The target was a thioesterase family protein from Flavobacteriaceae.

Target sequence: MFHTKKITVSSTDLDDLGHVNNVRYVEWIQEISKEHWQSVVNGNSIASYIWVVRNHNITYYSPAYLGDVLELTTKILSTKGALSNRQVEMKNLNTQEKVVTSLTSWCLLHPETLLPTRVPNEIQNLFNN

Starting minibinder sequence: VHDPNFYYIDFLGKIKFIKKDGEYYYYDLVVLYYSLKTKKIKEGIAYLKLKGNKLNITYELSN

Modelled complex:
């Protein structure tokens, strides 16, 4: 199962060179990841589980500029133990160019202990559908 | 946009160059995060490793 959204680059997203700031892309990666989680849990008791970032691996292909529309797509690629690997891809709809791809390692914490906990099959199944 | 069970790591401050080692450039960046244990905003460090157009970010977050 995947989640998609569009964003339009605004002036606050830019660096001094008029391109989207490379750190801004990381913020968008984190935002779409949260939106995807929220969309699959929707008030279920598993929503009490907590995801924290362990690392990001990001590849930058082309810059984006003011007014560009980016299509972001995310999905979970794999889950092992407490860790889920999430892909985010960003495409510039104005130029049809790939902008960013990323792999982020997310760690699941148990809401009571706040310790890493194995991703339950129920959660894994939500991302597969 | 708020989710009490999904925590962003906010990137604040200036990137500090640390070293070049082979093809890799290393930077540190101070970040803010919400500590679930202490229920306070805390500082941590993002470790950035750059090679060409590929960026790896890992975090050391204090309790």
């Amino acid at each position: 199962m995947f989640h998609t959204k569009k964003i339009t680059v605004s002036s606050t997203d830019l660096d001094d060179l008029g391109h989207v700031n490379n750190v801004r892309y990381v913020e968008w990666i984190q935002e779409i990841s949260k939106e995807h989680w929220q969309s699959v849990v929707n008030g279920n008791s598993i929503a009490s589980y907590i995801w924290v970032v362990r690392n990001h691996n990001i590849t930058y292909y082309s810059p984006a500029y003011l007014g560009d529309v980016l299509e972001l797509t995310t999905k979970i690629l794999s889950t092992k133990g407490a860790l889920s690997n999430r892909q985010v891809e960003m495409k510039n709809l104005n130029t049809q160019e790939k902008v960013v791809t990323s792999l982020t390692s997310w760690c699941l914490l148990h809401p009571e202990t706040l310790l890493p906990t194995r991703v339950p099959n129920e959660i894994q199944n939500l991302f597969n559908n | 946009v708020h989710d009490p069970n999904f925590y962003y790591i906010d990137f604040l401050g200036k990137i500090k160059f640390i070293k070049k080692d082979g093809e890799y450039y290393y930077y540190d960046l101070v970040v803010l995060y919400y500590s679930l244990k202490t229920k306070k905003i805390k500082e941590g460090i993002a470790y950035l490793k750059l090679k060409g157009n590929k960026l790896n970010i890992t975090y050391e977050l204090s309790n």

All structures and effects on binding described here were computed, not measured.

## Step 1: Leu55Ser

Leu55, in the binder's fourth strand, paired its backbone with target Ile58 and rested against target Tyr60. With serine there, the design ranked far lower than the start, which remained the reference. The variant could not be placed reliably on the target. Probably a small polar side chain left too little nonpolar surface against Tyr60 to support the strand pairing.

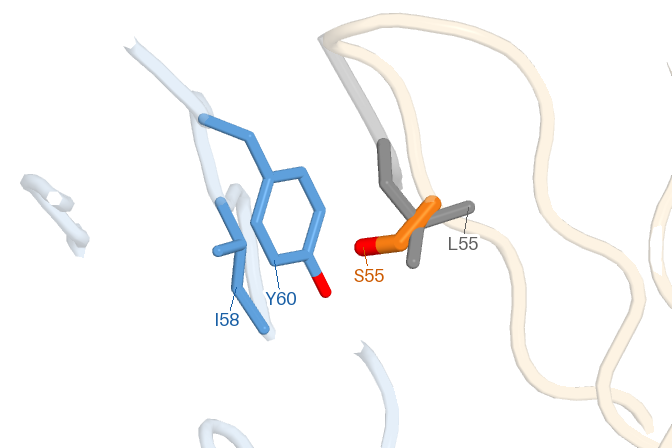
Leu55Ser beside target Ile58 and Tyr60, with the old side chain in gray, the new one in orange and target residues in blue. Here and below, any dashes link polar atoms that lie close in one sampled model; the text goes by what most predictions agree on, which may be fewer bonds.

## Step 2: Leu55Phe

The same leucine, next to target Ile58 and Tyr60, was changed to phenylalanine. This mutation was computed to be strongly unfavorable, and again no dependable binding geometry emerged. Hydrophobicity alone was apparently insufficient: taken with serine, the result suggested a site that suited leucine's size and shape.

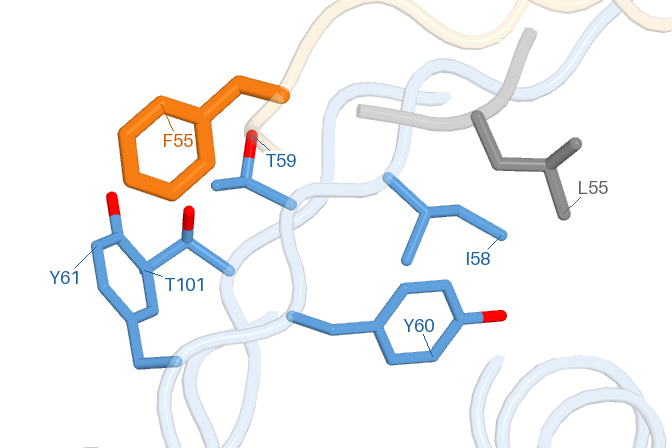
Leu55Phe overlaid on the reference pose, with target Ile58, Thr59, Tyr60, Tyr61 and Thr101.

## Step 3: Ile15Pro

Proline replaced Ile15, a binder loop residue with no persistent contact to the target. The mutation was predicted to improve binding, and the variant became the reference. Pro15 did not engage the target either, and binder Thr58 lost its contact with target Asn55, so the contacts did not explain the gain. Proline restricts the backbone and may have steadied the loop.

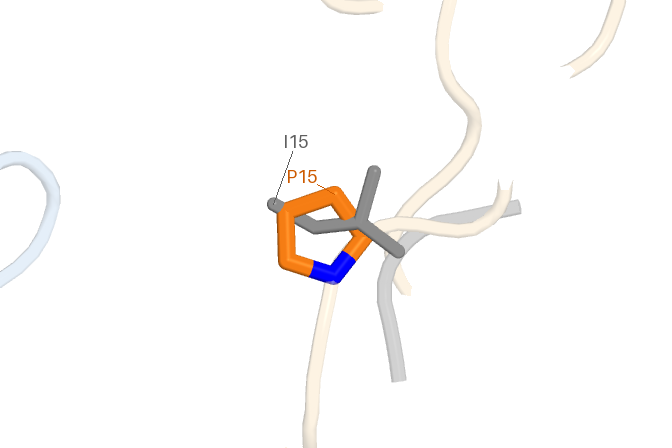
Ile15Pro, with no target residue near enough to be drawn.

## Step 4: Phe11Asp

Binder Phe11 reached from a loop onto Val23 and Val26 in a target helix. Exchanging it for aspartate was expected to hurt binding severely. The complex was too uncertain for new contacts to be read, but the likely cost was removing an aromatic cover from the valines and offering them a carboxylate, which is expensive to strip of water.

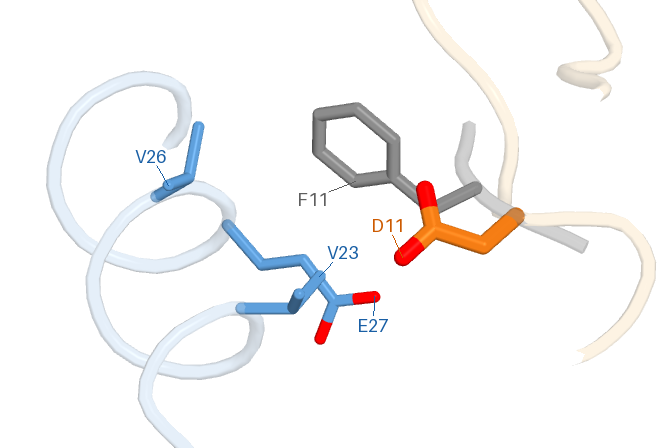
Phe11Asp superimposed on the reference pose, near target Val23, Val26 and Glu27.

## Step 5: Pro4Phe

Pro4, in the binder's N-terminal loop, only grazed target Ile50. A phenylalanine in its place ranked about level with the reference and was not kept. The ring found no lasting partner, and binder Asn5 lost its hydrogen bond to the backbone of target Ser48. This position seemed too peripheral to make use of extra hydrophobic surface.

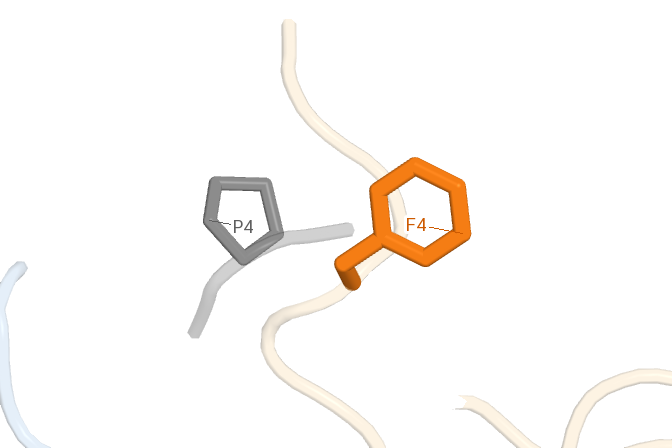
Pro4Phe, with no target residue within drawing range.

## Step 6: Phe6Thr

Phe6, in the same binder loop, nestled among target Ser33, Lys34, Trp37, Trp51 and Trp106. Its mutation to threonine was predicted to impair binding. Thr6 touched only Lys34, binder Asn5 and Tyr7 lost their backbone pairing with target Trp51, and the bond from Asn5 to target Ser48 also went. Gains elsewhere, including binder Leu55 against target Ile58, did not compensate. The phenyl ring probably anchored the loop among the tryptophans.

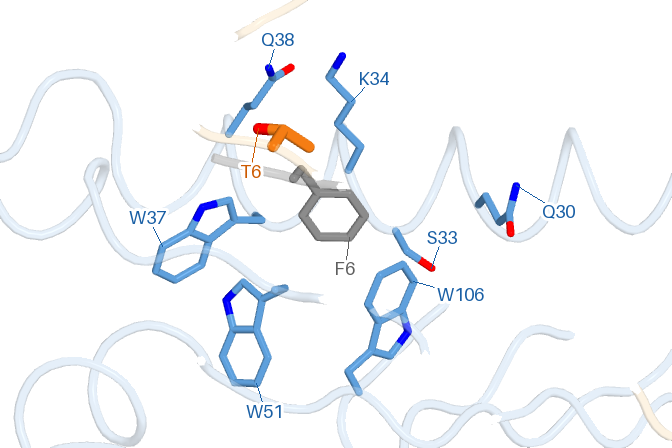
Phe6Thr amid target Gln30, Ser33, Lys34, Trp37, Gln38, Trp51 and Trp106.

## Step 7: Asn53Phe

Asn53, just before the binder's fourth strand, hydrogen-bonded to the backbone of target Tyr60 through both its main chain and its side chain. The phenylalanine variant ranked far lower and had no well-defined position on the target. A phenyl ring cannot reproduce the amide's hydrogen bond, which may have secured this end of the strand pairing. Asparagine may also have suited the loop's conformation better.

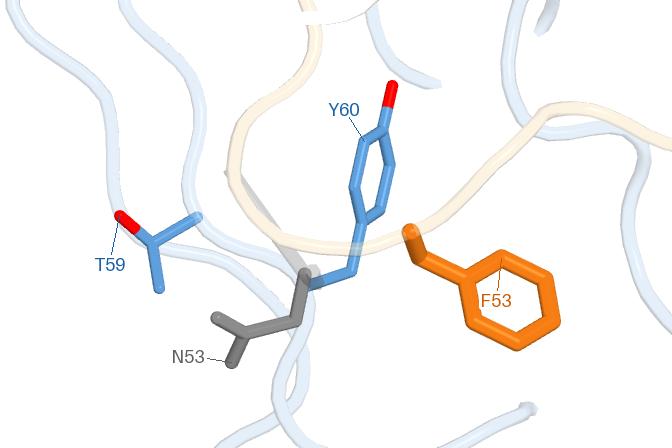
Asn53Phe placed on the reference pose, alongside target Thr59 and Tyr60.

## Step 8: Leu36Tyr

Leu36, a binder loop residue lying against target Ile50 and Leu114, became tyrosine. The mutation was computed to be roughly neutral, and the reference stood. Tyr36 kept the same partners, while other contacts were traded: binder Phe11 met target Glu27, for example, and binder Tyr8 left target Gln30. The patch seemed open enough to accept a ring without rewarding it.

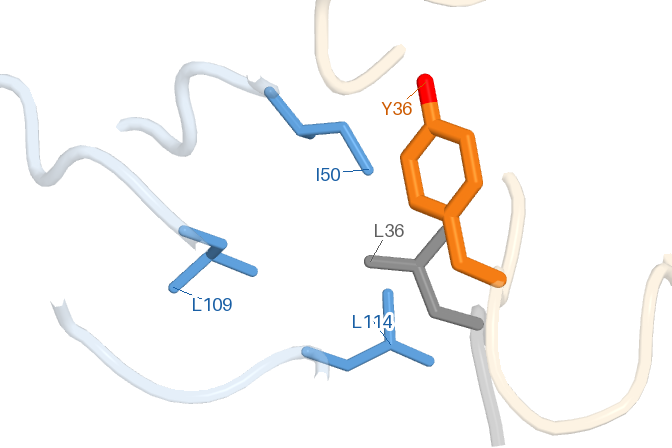
Leu36Tyr facing target Ile50, Leu109 and Leu114.

## Step 9: Ile57Val

In the binder's fourth strand, Ile57 touched target Val26 and His56 and paired its backbone with His56. Shortening it to valine left predicted binding essentially unchanged, so isoleucine stayed. Val57 no longer reached Val26 but held its interactions with His56, and binder Phe11 gained contact with target Glu27. A smaller nonpolar, beta-branched residue appeared sufficient.

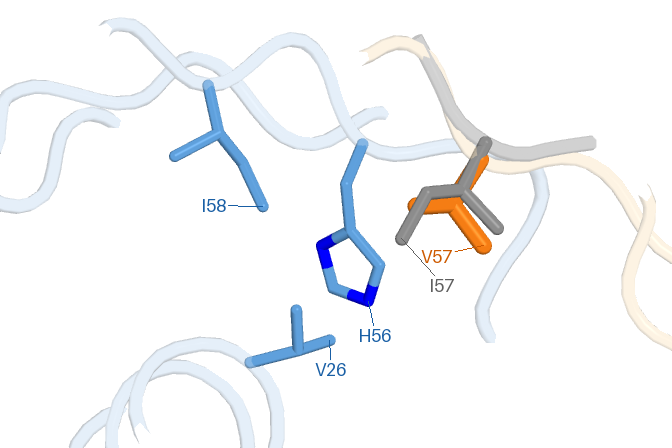
Ile57Val with target Val26, His56 and Ile58.

## Step 10: Tyr7Pro

Binder loop residue Tyr7 leaned on target Ile50 and made backbone hydrogen bonds with target Trp51 and Val53. Proline here was computed to be favorable and joined Ile15Pro in the reference. Those hydrogen bonds disappeared, in keeping with proline's lack of an amide hydrogen, but Pro7 lay against target Ile50 and Val52, and binder Tyr8 gained contact with target Glu31. Nonpolar packing and a stiffer loop plausibly outweighed the lost bonds.

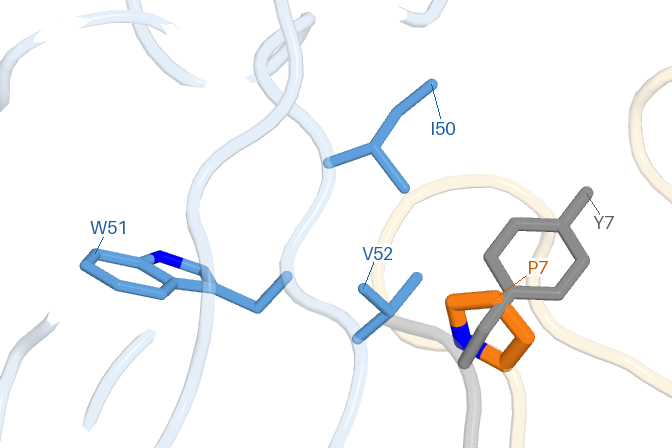
Tyr7Pro next to target Ile50, Trp51 and Val52.

## Step 11: Phe6Asp

Aspartate was substituted for binder Phe6, which still sat among target Ser33, Lys34, Trp37, Trp51 and Trp106. The variant ranked lower than the reference. Asp6 formed a salt bridge with Lys34 but touched none of the tryptophans. Binder Asp3 also let go of target Lys34 and Gln38, and binder Asn5 lost its bond to target Ser48. As with threonine, contact with the lysine seemed a poor exchange for aromatic packing, even with complementary charge.

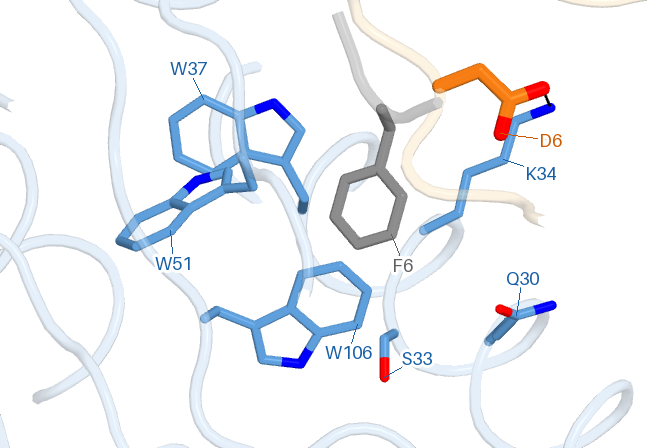
Phe6Asp among target Gln30, Ser33, Lys34, Trp37, Trp51 and Trp106.

## Step 12: Pro7Val

Binder Pro7, lying on target Ile50 and Val52, was mutated to valine. The change was expected to hurt binding, and proline was retained. Val7 restored the backbone hydrogen bonds to target Trp51 and Val53 and touched Val52, though not Ile50. Since tyrosine and valine both made these bonds and both ranked below proline, the advantage probably came from the proline ring's constraint and fit.

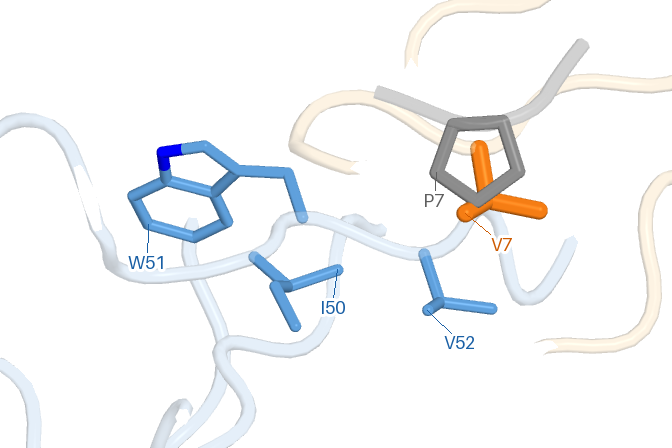
Pro7Val against target Ile50, Trp51 and Val52.

## Step 13: Asn5Ile

Binder Asn5 contacted target Ser48, hydrogen-bonded to the backbones of target Ser48 and Tyr49, and paired its main chain with target Trp51. Isoleucine made no appreciable difference to the ranking and was not adopted. It preserved the Ser48 contact and Trp51 pairing without the side-chain bonds, while binder Pro7 slipped off target Ile50 and Val52 and binder Asp3 lost target Gln38. Why these losses cost so little was not evident from the contacts.

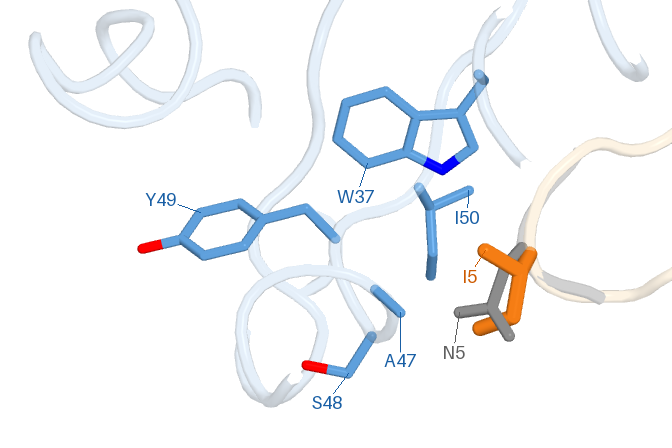
Asn5Ile near target Trp37, Ala47, Ser48, Tyr49 and Ile50.

## Step 14: Leu36Pro

Proline took the place of binder Leu36, which in this reference touched target Ile50. Binding was predicted to stay about the same, and leucine remained. Pro36 still reached Ile50. With leucine, tyrosine and proline all tolerated, this loop position seemed to care little about side-chain shape.

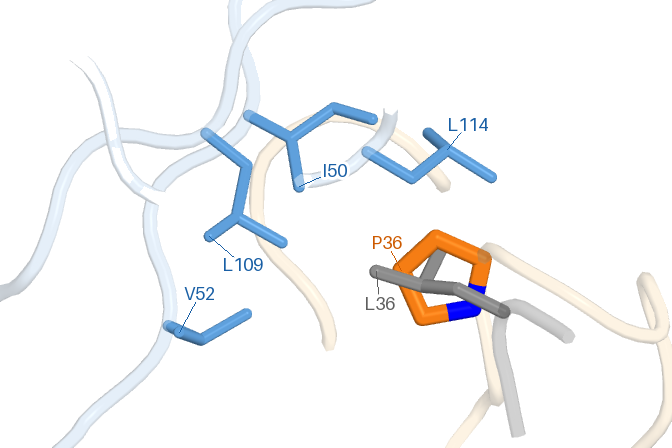
Leu36Pro with target Ile50, Val52, Leu109 and Leu114.

## Step 15: Ile57Thr

Binder Ile57, in contact with target Val26 and His56 and backbone-paired to the latter, was changed to threonine. This was predicted to impair binding greatly. The binder shifted on the target, Thr57 had no stable partner, and distant contacts went too, including those of binder Asp3 and Tyr8 with target Lys34. Threonine is close in shape to the tolerated valine, so the likely problem was a hydroxyl in a nonpolar site.

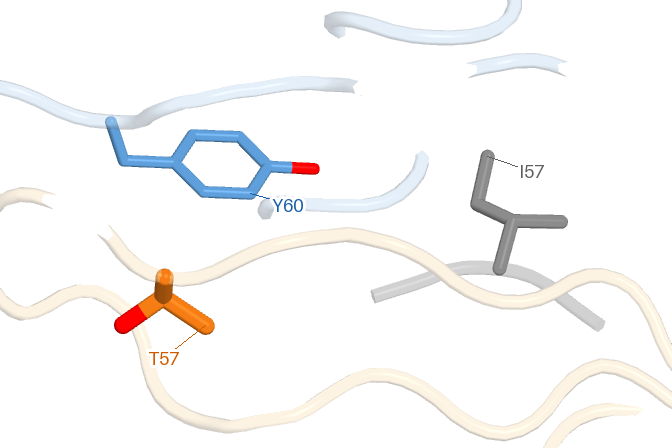
Ile57Thr, with the reference binder overlaid on the new pose and target Tyr60 drawn.

## Step 16: Ile9Pro

Ile9, in the binder's N-terminal loop, touched target Val53 and hydrogen-bonded through its backbone to target Gln30. Mutation to proline was expected to help binding and was carried into the reference. Pro9 preserved both interactions. Binder Tyr8 now reached target Trp106, binder Leu55 met target Ile58, and binder Tyr59 bonded to target Gln30, although binder Lys54 stopped packing against target Thr59. A more rigid loop may have seated the surrounding interface better.

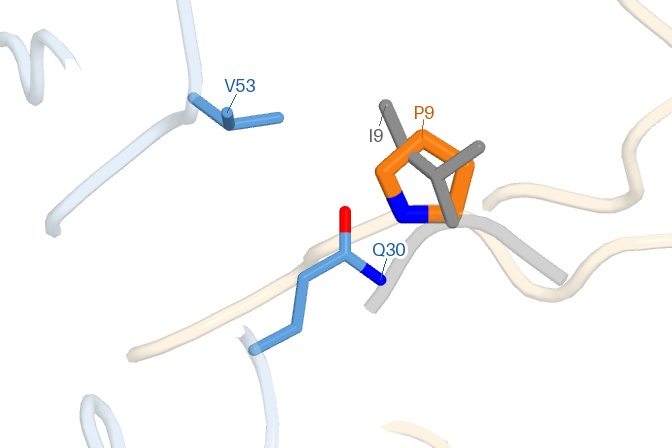
Ile9Pro beside target Gln30 and Val53.

## Step 17: Asn56Thr

Asn56, in the binder's fourth strand, hydrogen-bonded to target Asn57 and to the backbone of target His56. Threonine was computed to be neither favorable nor unfavorable, leaving the reference as it was. Thr56 kept the bond to Asn57 and gave up the one to His56, which suggested that the latter contributed little.

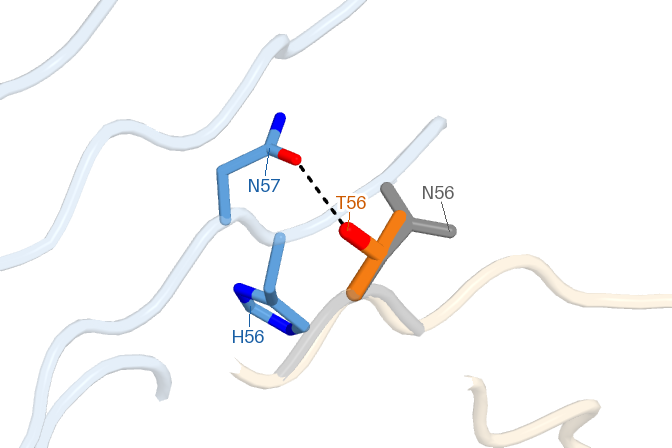
Asn56Thr opposite target His56 and Asn57.

## Step 18: Ile57Val

Valine again replaced binder Ile57, which still touched target Val26 and His56, now with Pro7 and Pro9 present in the binder. The variant ranked alongside the reference and was not retained. As before, it kept the packing and backbone pairing with His56 and lost Val26. Nonpolar character seemed to matter more here than reach.

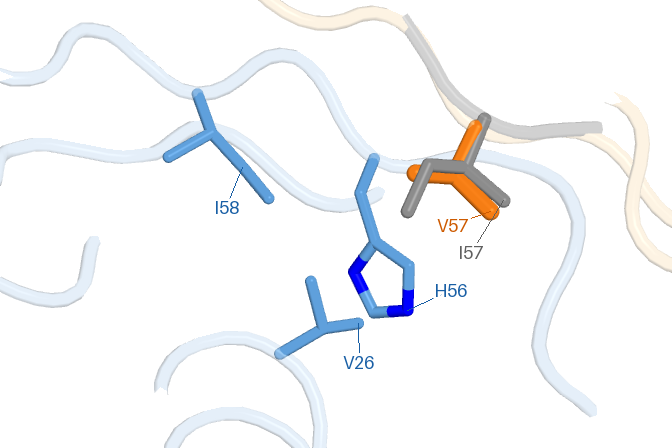
Ile57Val near target Val26, His56 and Ile58.

## The final design and what the target wants

The best design was Tyr7Pro+Ile9Pro+Ile15Pro, which ranked far higher than the start and had a confidently predicted interface.

Final sequence: VHDPNFPYPDFLGKPKFIKKDGEYYYYDLVVLYYSLKTKKIKEGIAYLKLKGNKLNITYELSN

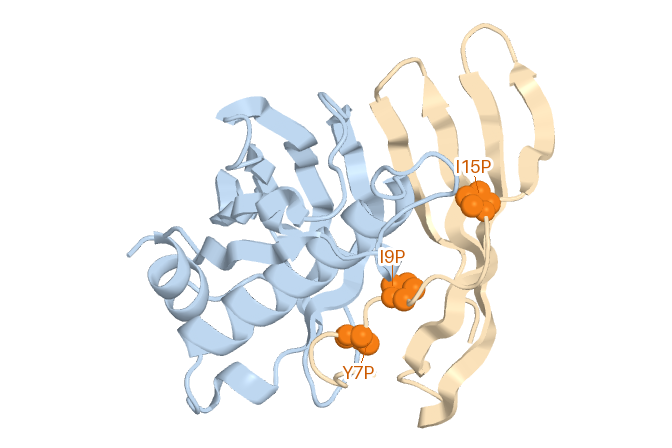
The whole final complex, with the target in pale blue, the binder in pale orange and the side chains of Tyr7Pro+Ile9Pro+Ile15Pro as orange spheres.

The predictions favored a binder that paired a strand with the target's His56 to Tyr60 segment and backed it with well-fitted side chains. Binder position 55 did best with leucine against target Tyr60, and position 57 with isoleucine or valine against target His56. Just before the strand, position 53 favored asparagine, able to bond to the backbone of target Tyr60.

In the binder's N-terminal loop, the predictions favored aromatic anchors: Phe6 among target Trp37, Trp51 and Trp106, and Phe11 over target Val23 and Val26. Around them, proline was preferred at position 7, against target Ile50 and Val52, at position 9, against target Val53, and at position 15, without direct contact, probably in part because it limited loop motion. Binder positions 4, 5, 36 and 56 accepted the mutations tried with no predicted benefit.

The predictions argued against small polar or charged residues at binder positions 6, 11, 55 and 57, and against phenylalanine at 53 or 55. Nor did they reward added polar bonds for their own sake: both the salt bridge at position 6 and the restored backbone pairing at position 7 came with a lower rank.